The target was a PilZ domain-containing protein from Novosphingobium, possibly a single domain of the full protein. Its binding site lay mostly on beta strands, with neighbouring loops at the edges, and the binder was a 126-residue nanobody. All structures here were computed, and every effect described rests on a prediction of the interface rather than on a measurement.

Target sequence: MNRPFLQRRSRRQPVSLAAQCRTANGLRDQGEISDITAEGCCLRVTGLFFRVGMRLVIRPQGLEGLTGIVRWVSGNCAGVEFDCPLYTPVVDHLVRLHATFTPEWRAVG

Starting nanobody sequence: QVQLVESGGGLVQAGDSLRLSCAASGRTLFNYIIAWFRQAPGKEREFVAAINLRTGDTYYADSVRGRFTISKDNAKNTVNLRMNSLKSEDTAIYYCAALLPFGLDMYSEEKFYIYWGQGTQVTVSS

Co-folded model of the target and the binder:
Amino acid sequence: MNRPFLQRRSRRQPVSLAAQCRTANGLRDQGEISDITAEGCCLRVTGLFFRVGMRLVIRPQGLEGLTGIVRWVSGNCAGVEFDCPLYTPVVDHLVRLHATFTPEWRAVG
Amino acid sequence: QVQLVESGGGLVQAGDSLRLSCAASGRTLFNYIIAWFRQAPGKEREFVAAINLRTGDTYYADSVRGRFTISKDNAKNTVNLRMNSLKSEDTAIYYCAALLPFGLDMYSEEKFYIYWGQGTQVTVSS
């Protein structure tokens, strides 16, 4: 029943990327992008309550504002679909700069 | 915007096989999960199978595991559901849906799917 130790493949690369966000009503919050692709991101905030269908402007650290729409909410995370897909090399660069790996070894569980 | 169109439904006998297709148009769905849901008369819509188009990973409801196979056809830009050993309880309207995943394991939760097709009827007579 014990699985052999597996080398981690980078099929999923969580990130920690600071971002400001603003709703259409002008409400603002500081947040964190925890996952990003060309098509969208997972955004965590502490002060705003997101609703499906909300439009956001998201400004990741070091980038211009991205527009998108909240497509789902789960806990304090929102899945945001961008209006225009990002250029893939930009996404690859952001992921490389801000990756957060959790090594699966020895452990713990 | 994304549009999903199902095809391949019909009337078959128990034990037969049937192949559904989901054609996607609009934006590229490379990083999406595509799933099949079904709704039998008088019941809640339920998860059937899903495929992560980026990774190729597949997921199945227990009631169909071993009988149904979900796959992608990159040449035709479709997702297919091959249904073998059909039973009368497989009778339902089958819907194709798309989810934009971000590290969350929610393939079976219909509330997270953002694009939906109109459905195709599958009827299995005994």
């Amino acid at each position: 029943m014990n699985r052999p130790f597996l080398q981690r493949r980078s099929r999923r690369q969580p990130v920690s990327l600071a971002a400001q966000c603003r709703t259409a009503n002008g409400l603002r919050d500081q947040g964190e992008i925890s996952d990003i692709t060309a098509e969208g991101c997972c955004l965590r905030v502490t002060g705003l309550f997101f609703r499906v269908g909300m439009r956001l402007v998201i400004r990741p650290q070091g980038l211009e504002g991205l527009t998108g729409i909240v497509r789902w909410v789960s806990g304090n995370c929102a899945g945001v679909e961008f209006d225009c897909p990002l250029y893939t090399p930009v996404v690859d660069h952001l992921v490389r700069l801000h990756a957060t790996f959790t090594p699966e070894w020895r452990a713990v569980g | 915007q994304v549009q999903l169109v199902e095809s391949g439904g019909g009337l078959v006998q128990a034990g037969d096989s049937l192949r559904l297709s989901c054609a996607a148009s609009g934006r590229t769905l490379f990083n999406y999960i595509i799933a099949w849901f079904r709704q039998a008369p008088g019941k809640e819509r339920e998860f059937v199978a899903a495929i992560n188009l980026r990774t190729g990973d597949t997921y199945y409801a227990d009631s169909v595991r071993g009988r149904f196979t979900i796959s992608k056809d990159n040449a035709k830009n479709t997702v297919n559901l091959r249904m073998n050993s059909l039973k009368s309880e497989d009778t339902a309207i089958y819907y194709c849906a798309a989810l934009l995943p971000f590290g969350l394991d929610m393939y079976s939760e219909e509330k997270f799917y953002i694009y939906w097709g109109q459905g195709t009827q599958v009827t299995v007579s005994s």

Residues are numbered sequentially along each chain, not by an antibody scheme. The site included acidic target residues (D35, E39 and E81), basic R71 and aromatic W72. The nanobody approached it mainly with its CDR1 and CDR3 loops. Each mutant carried one substitution in the nanobody and was compared with the current lead, the best design up to that point.

The first mutant carried M106L in CDR3, where methionine had rested against target W72. It was predicted to bind better and became the current lead, so L106 was carried forward. Leucine kept the same contact. Its shorter, branched side chain has less freedom to move and may have fitted the flat indole ring more snugly.

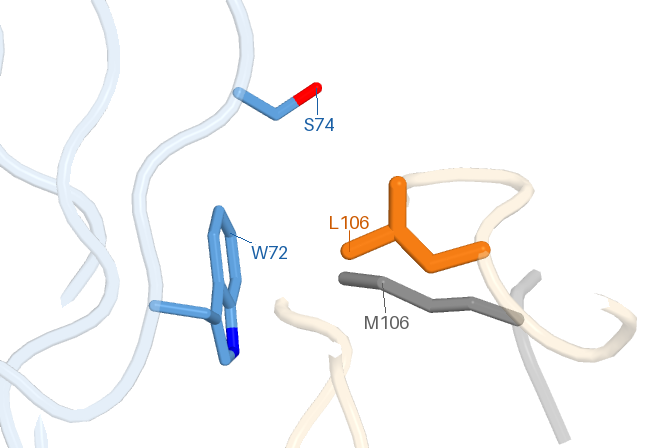
M106L beside target W72 and S74, with the old side chain gray, the new one orange and target residues blue. In every panel, a dashed line is a polar contact in that particular model; the discussion ignores those that don't recur across predictions.

P101N replaced a CDR3 proline that only grazed target W72. The mutant scored about level with the current lead and was not kept. Asparagine found no consistent partner on the target, suggesting that neither the proline's faint contact nor its rigid ring was essential.

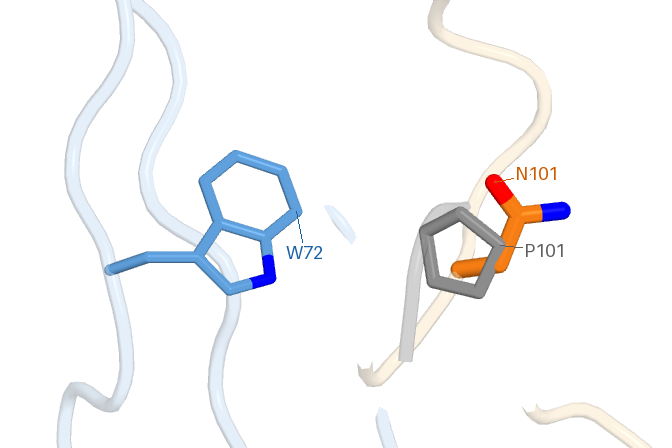
P101N shown with target W72.

In CDR1, N31 lay against target T37 and E39 and hydrogen-bonded to the latter. N31E was predicted to diminish binding greatly. Glutamate retained only the T37 contact, and a new salt bridge from nanobody R27 to target E39 did not compensate. The likely problem was that a neutral hydrogen-bond donor had become a negative charge beside another negative charge.

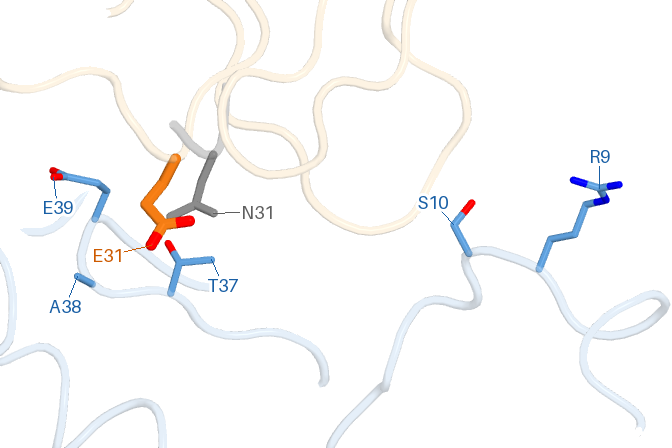
N31E near target T37, A38 and E39.

F102I altered the CDR3 phenylalanine that spread across target D35, T37, G40, C41, C42, W72 and G79. The modelled interaction got weaker. Isoleucine no longer reached G40, W72 or G79, and the nanobody moved, losing its N31 contact with target T37 and its L100 and L106 contacts with target W72. A smaller, branched side chain probably could not fill the space that suited a flat ring.

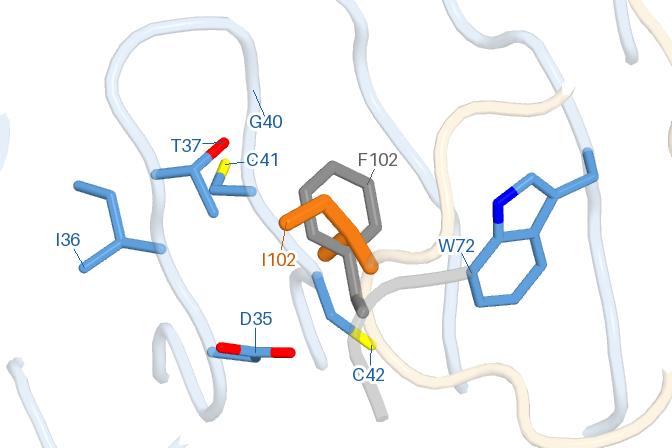
F102I among target D35, T37, G40, C41, C42 and W72.

Next came L104P, at another CDR3 leucine touching target W72. This mutant was a poorer predicted binder. Proline merely brushed target R12, and the nanobody settled differently: its L100 gained target R71 but let go of E39 and W72, while its N31 left target T37. Lost hydrophobic contact and proline's constraint on the loop backbone could both have contributed.

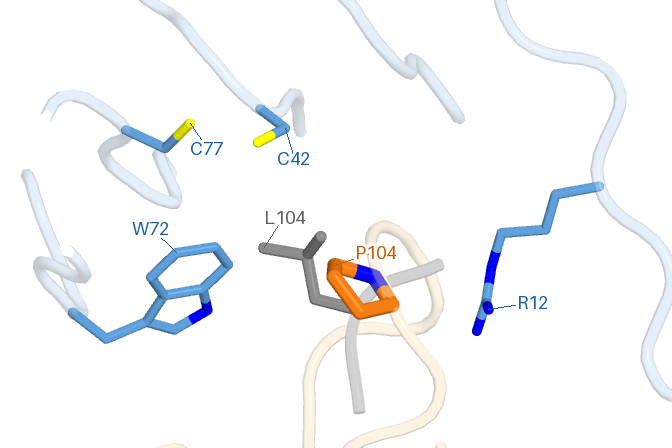
L104P with target R12, C42, W72 and C77.

Nanobody L100 leaned on target E39 and used its backbone to hydrogen-bond to target W72. With L100F, the design scored far below the current lead. The prediction could not place the nanobody reliably, so there were no new contacts to interpret. The ring may have been too bulky for the space leucine occupied.

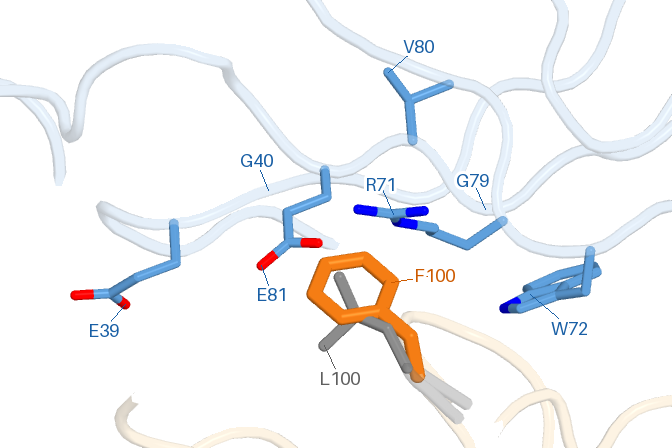
L100F near target E39, R71, W72 and E81.

Y32W changed the CDR1 tyrosine that sat against target E39 and hydrogen-bonded to target E81. Predicted binding was much worse, and no dependable arrangement of the complex emerged. Tryptophan can also donate a hydrogen bond, but from a different position on a larger ring system, which plausibly put E81 out of reach.

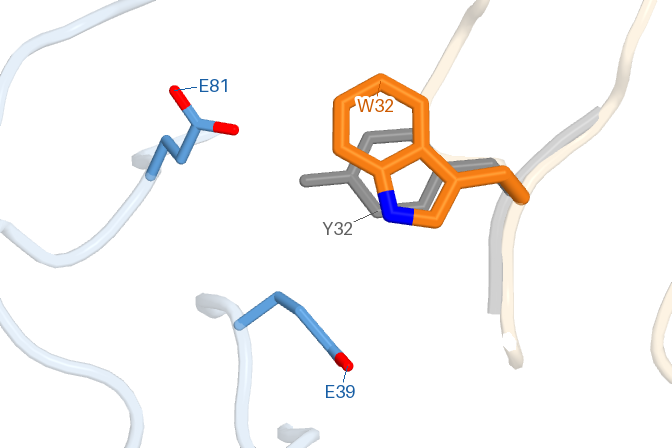
Y32W laid onto the current lead's pose, with target E39 and E81.

The CDR3 residue I114, in contact with target R71, was substituted in I114R. The modelled interaction became far weaker, leaving the nanobody's position uncertain. Isoleucine can lie along the hydrocarbon part of an arginine side chain, whereas a second arginine would bring two positive charges together. Repulsion was therefore a reasonable explanation.

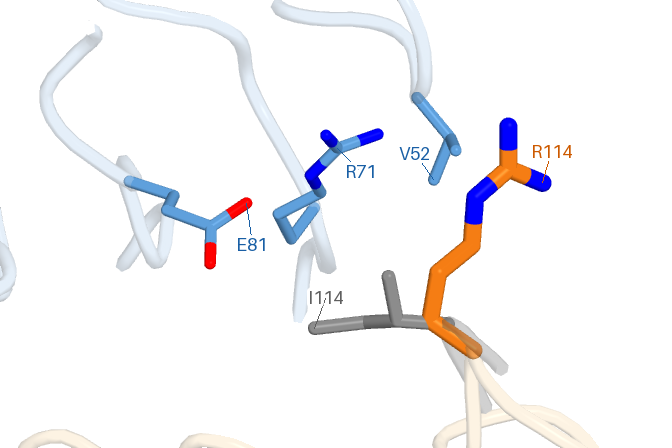
I114R with target V52, R71 and E81.

Y32R put a positive charge where tyrosine had met target E39 and E81. This mutant was a much poorer predicted binder, with no trustworthy binding geometry. Although arginine can pair with glutamates, opposite charge alone was apparently no replacement for a rigid ring holding a hydrogen-bond donor in place.

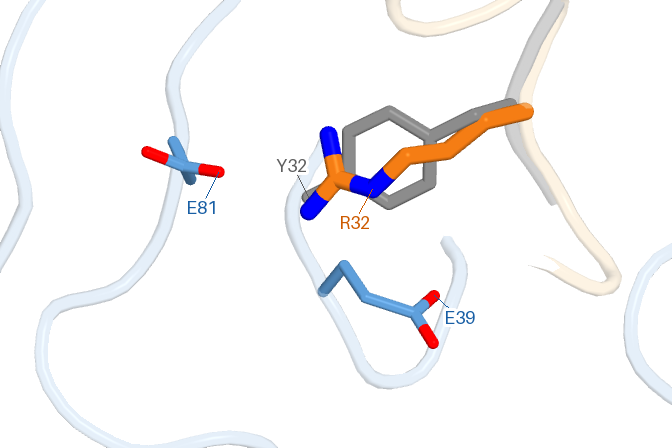
Y32R overlaid on the current lead's pose, beside target E39 and E81.

L106N exchanged the leucine on target W72 for a polar residue of similar size. It was predicted to diminish binding sharply. Asparagine made no lasting contact, and the nanobody shifted, separating its L100 from target E39 and its F102 from target G79. Position 106 seemed to need a nonpolar surface, which both methionine and leucine had supplied.

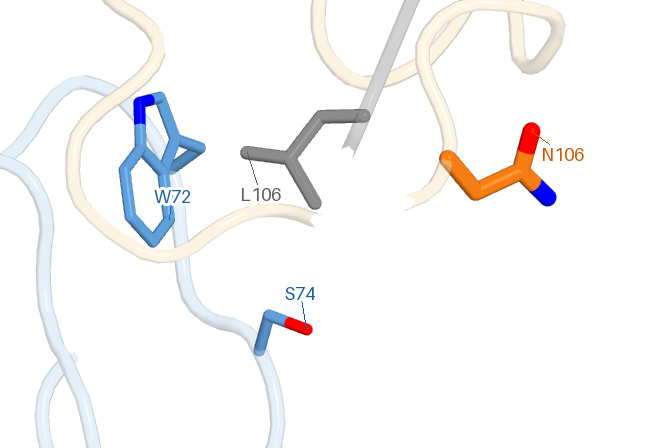
L106N next to target W72 and S74.

T28G removed the side chain of a CDR1 threonine that had only a marginal contact with target E39. The mutant scored far below the current lead, and its placement on the target was unreliable. So faint a contact did not explain the loss. Glycine may instead have loosened the loop that presented nanobody R27, N31 and Y32.

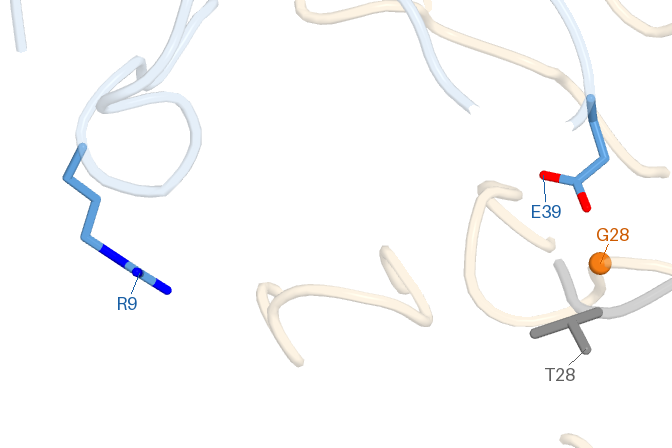
T28G with target R9 and E39.

Y32F kept the ring that lay against target E39 but removed the hydroxyl that bonded to target E81. The design was predicted to bind much worse, without a convincing docked arrangement. Because only the hydroxyl differed, this was the clearest sign that the hydrogen bond mattered. Together with the tryptophan and arginine mutants, it pointed to a need for tyrosine's particular geometry.

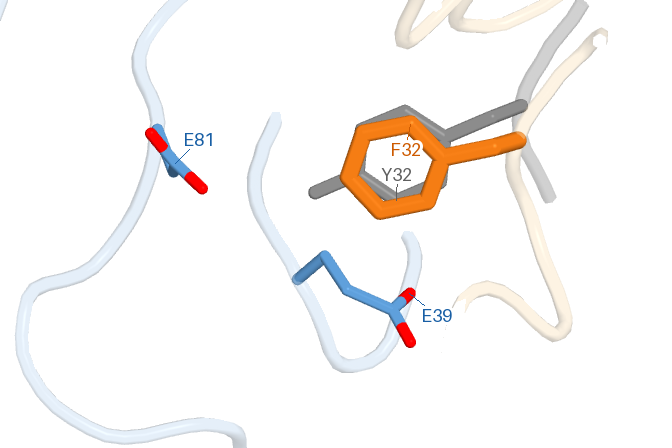
Y32F beside target E39 and E81.

F102Y made the opposite chemical change, adding a hydroxyl to the ring that nestled among target T37, G40, C41, C42, W72 and their neighbours. The modelled interaction got much weaker, and the complex could not be modelled with confidence. The hydroxyl may have lacked room or a polar partner. Given the isoleucine result, this spot appeared closely matched to phenylalanine.

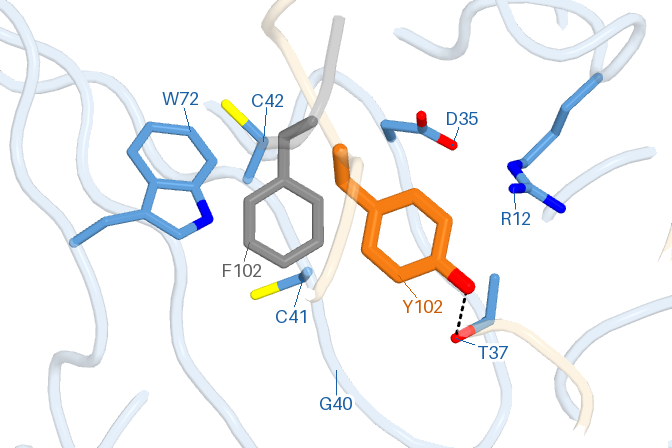
F102Y with target D35, T37, G40, C41, C42 and W72.

With L106S, a small polar residue took the place of the leucine touching target W72. The result was a far poorer predicted binder. Serine held no stable contact, and as the nanobody repositioned, its L100 came away from target E39. Like asparagine, serine probably offered too little hydrophobic surface to cover the indole.

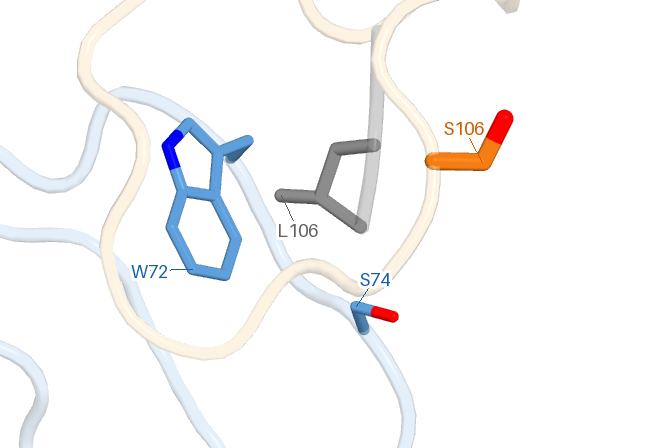
L106S near target W72 and S74.

L106D introduced a negative charge at that same point of contact with target W72. It scored well below the current lead, by a large margin. Aspartate did not engage the target consistently, and in the altered pose nanobody F102 traded target G79 for I36. Since the neutral polar residues had fared similarly, lost hydrophobic contact was a simpler explanation than charge.

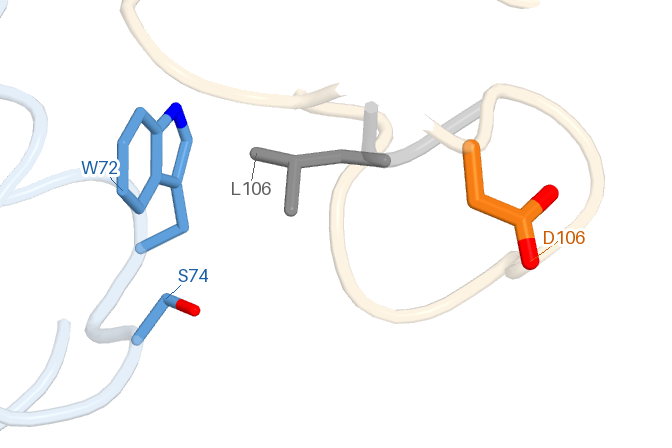
L106D alongside target W72 and S74.

F30S replaced a CDR1 phenylalanine that lay against target R9, near the start of that chain. Predicted binding was essentially unchanged, and the current lead stayed in place. Serine only skimmed target E39, while nanobody R54 gained a salt bridge to target D35. Either the ring's contact contributed little or the new bridge offset its loss.

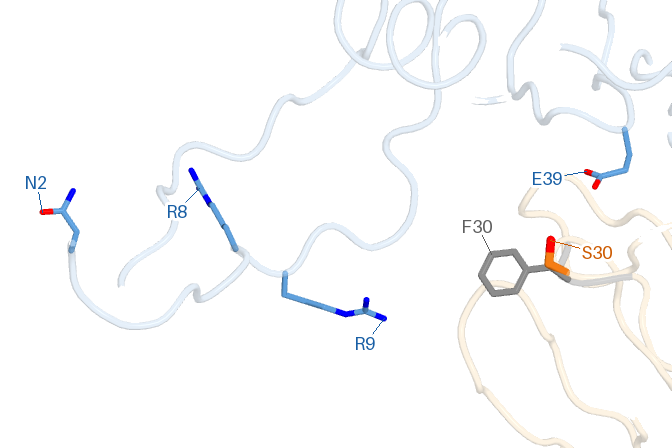
F30S with target N2, R8, R9 and E39.

In the current lead, R54 of CDR2 hydrogen-bonded to the backbone of target S10. R54L was predicted to diminish binding substantially. Leucine lay against target R11 instead, and nanobody Y115 picked up a hydrogen bond to target R71, without making up the difference. Leucine's side chain can neither donate hydrogen bonds nor complement nearby acidic residues, and either shortcoming might have mattered.

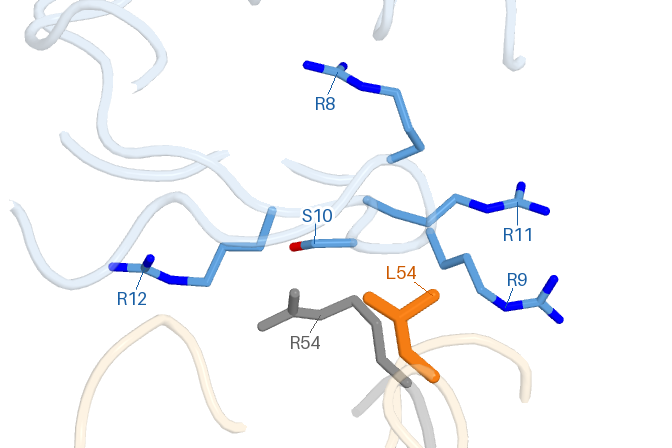
R54L beside target R8, R9, S10, R11 and R12.

L100Y returned to the leucine that touched target E39 and formed a backbone hydrogen bond with target W72. The mutant was predicted to bind far worse and yielded no credible pose. Tyrosine thus behaved like phenylalanine despite its hydroxyl, supporting the idea that an aromatic ring did not fit here.

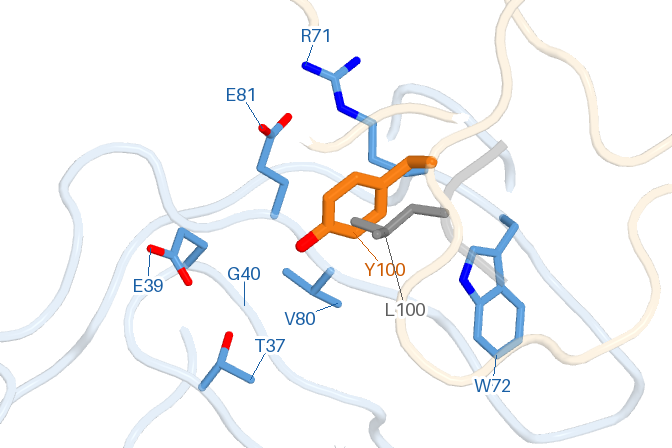
L100Y near target E39, R71, W72 and E81.

F30Q put glutamine in place of the phenylalanine that contacted target R9. The substitution was predicted to boost binding, and this mutant became the current lead. Glutamine touched target E39 only lightly, and nanobody R54 again formed a salt bridge with target D35. Serine had produced the same contacts without a gain, so they did not explain glutamine's advantage.

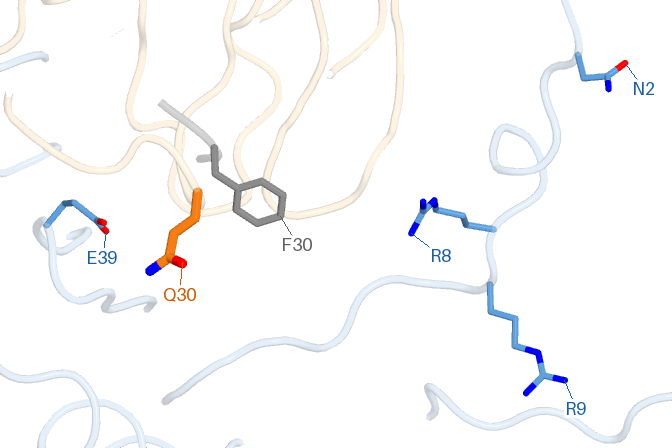
F30Q with target N2, R8, R9 and E39.

The best design overall combined M106L and F30Q. It scored far above the starting nanobody, although its predicted interface was only moderately confident.

Final nanobody sequence: QVQLVESGGGLVQAGDSLRLSCAASGRTLQNYIIAWFRQAPGKEREFVAAINLRTGDTYYADSVRGRFTISKDNAKNTVNLRMNSLKSEDTAIYYCAALLPFGLDLYSEEKFYIYWGQGTQVTVSS

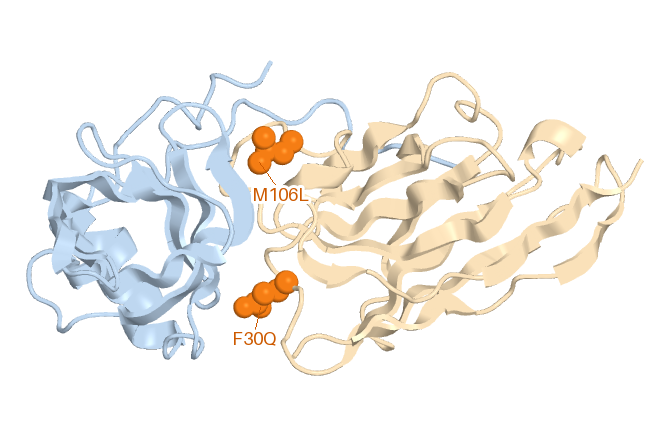
The final complex, with the target pale blue, the nanobody pale orange and the side chains that differ from the start as orange spheres.

For this target, the predictions favored a hydrophobic CDR3 gathered around target W72. That meant phenylalanine at nanobody position 102, reaching across target T37 and G40 to C42, with leucines at 100, 104 and 106, and isoleucine at 114 against target R71. Nanobody F112 also touched target W72 but was never varied.

The target's acidic residues were best served by well-placed hydrogen-bond donors: nanobody N31 for target E39, Y32 for target E81 and R54 near target D35. Nanobody R27 and Y115 also engaged target E81, though their importance went untested. Glutamine was preferred at nanobody position 30, while position 101 tolerated asparagine.

Within the nanobody, the predictions argued against polar residues at 106, aromatic rings at 100, and like charges facing the target at 31 or 114. They also disfavored glycine at 28, proline at 104, leucine at 54 and even close chemical relatives of Y32 and F102.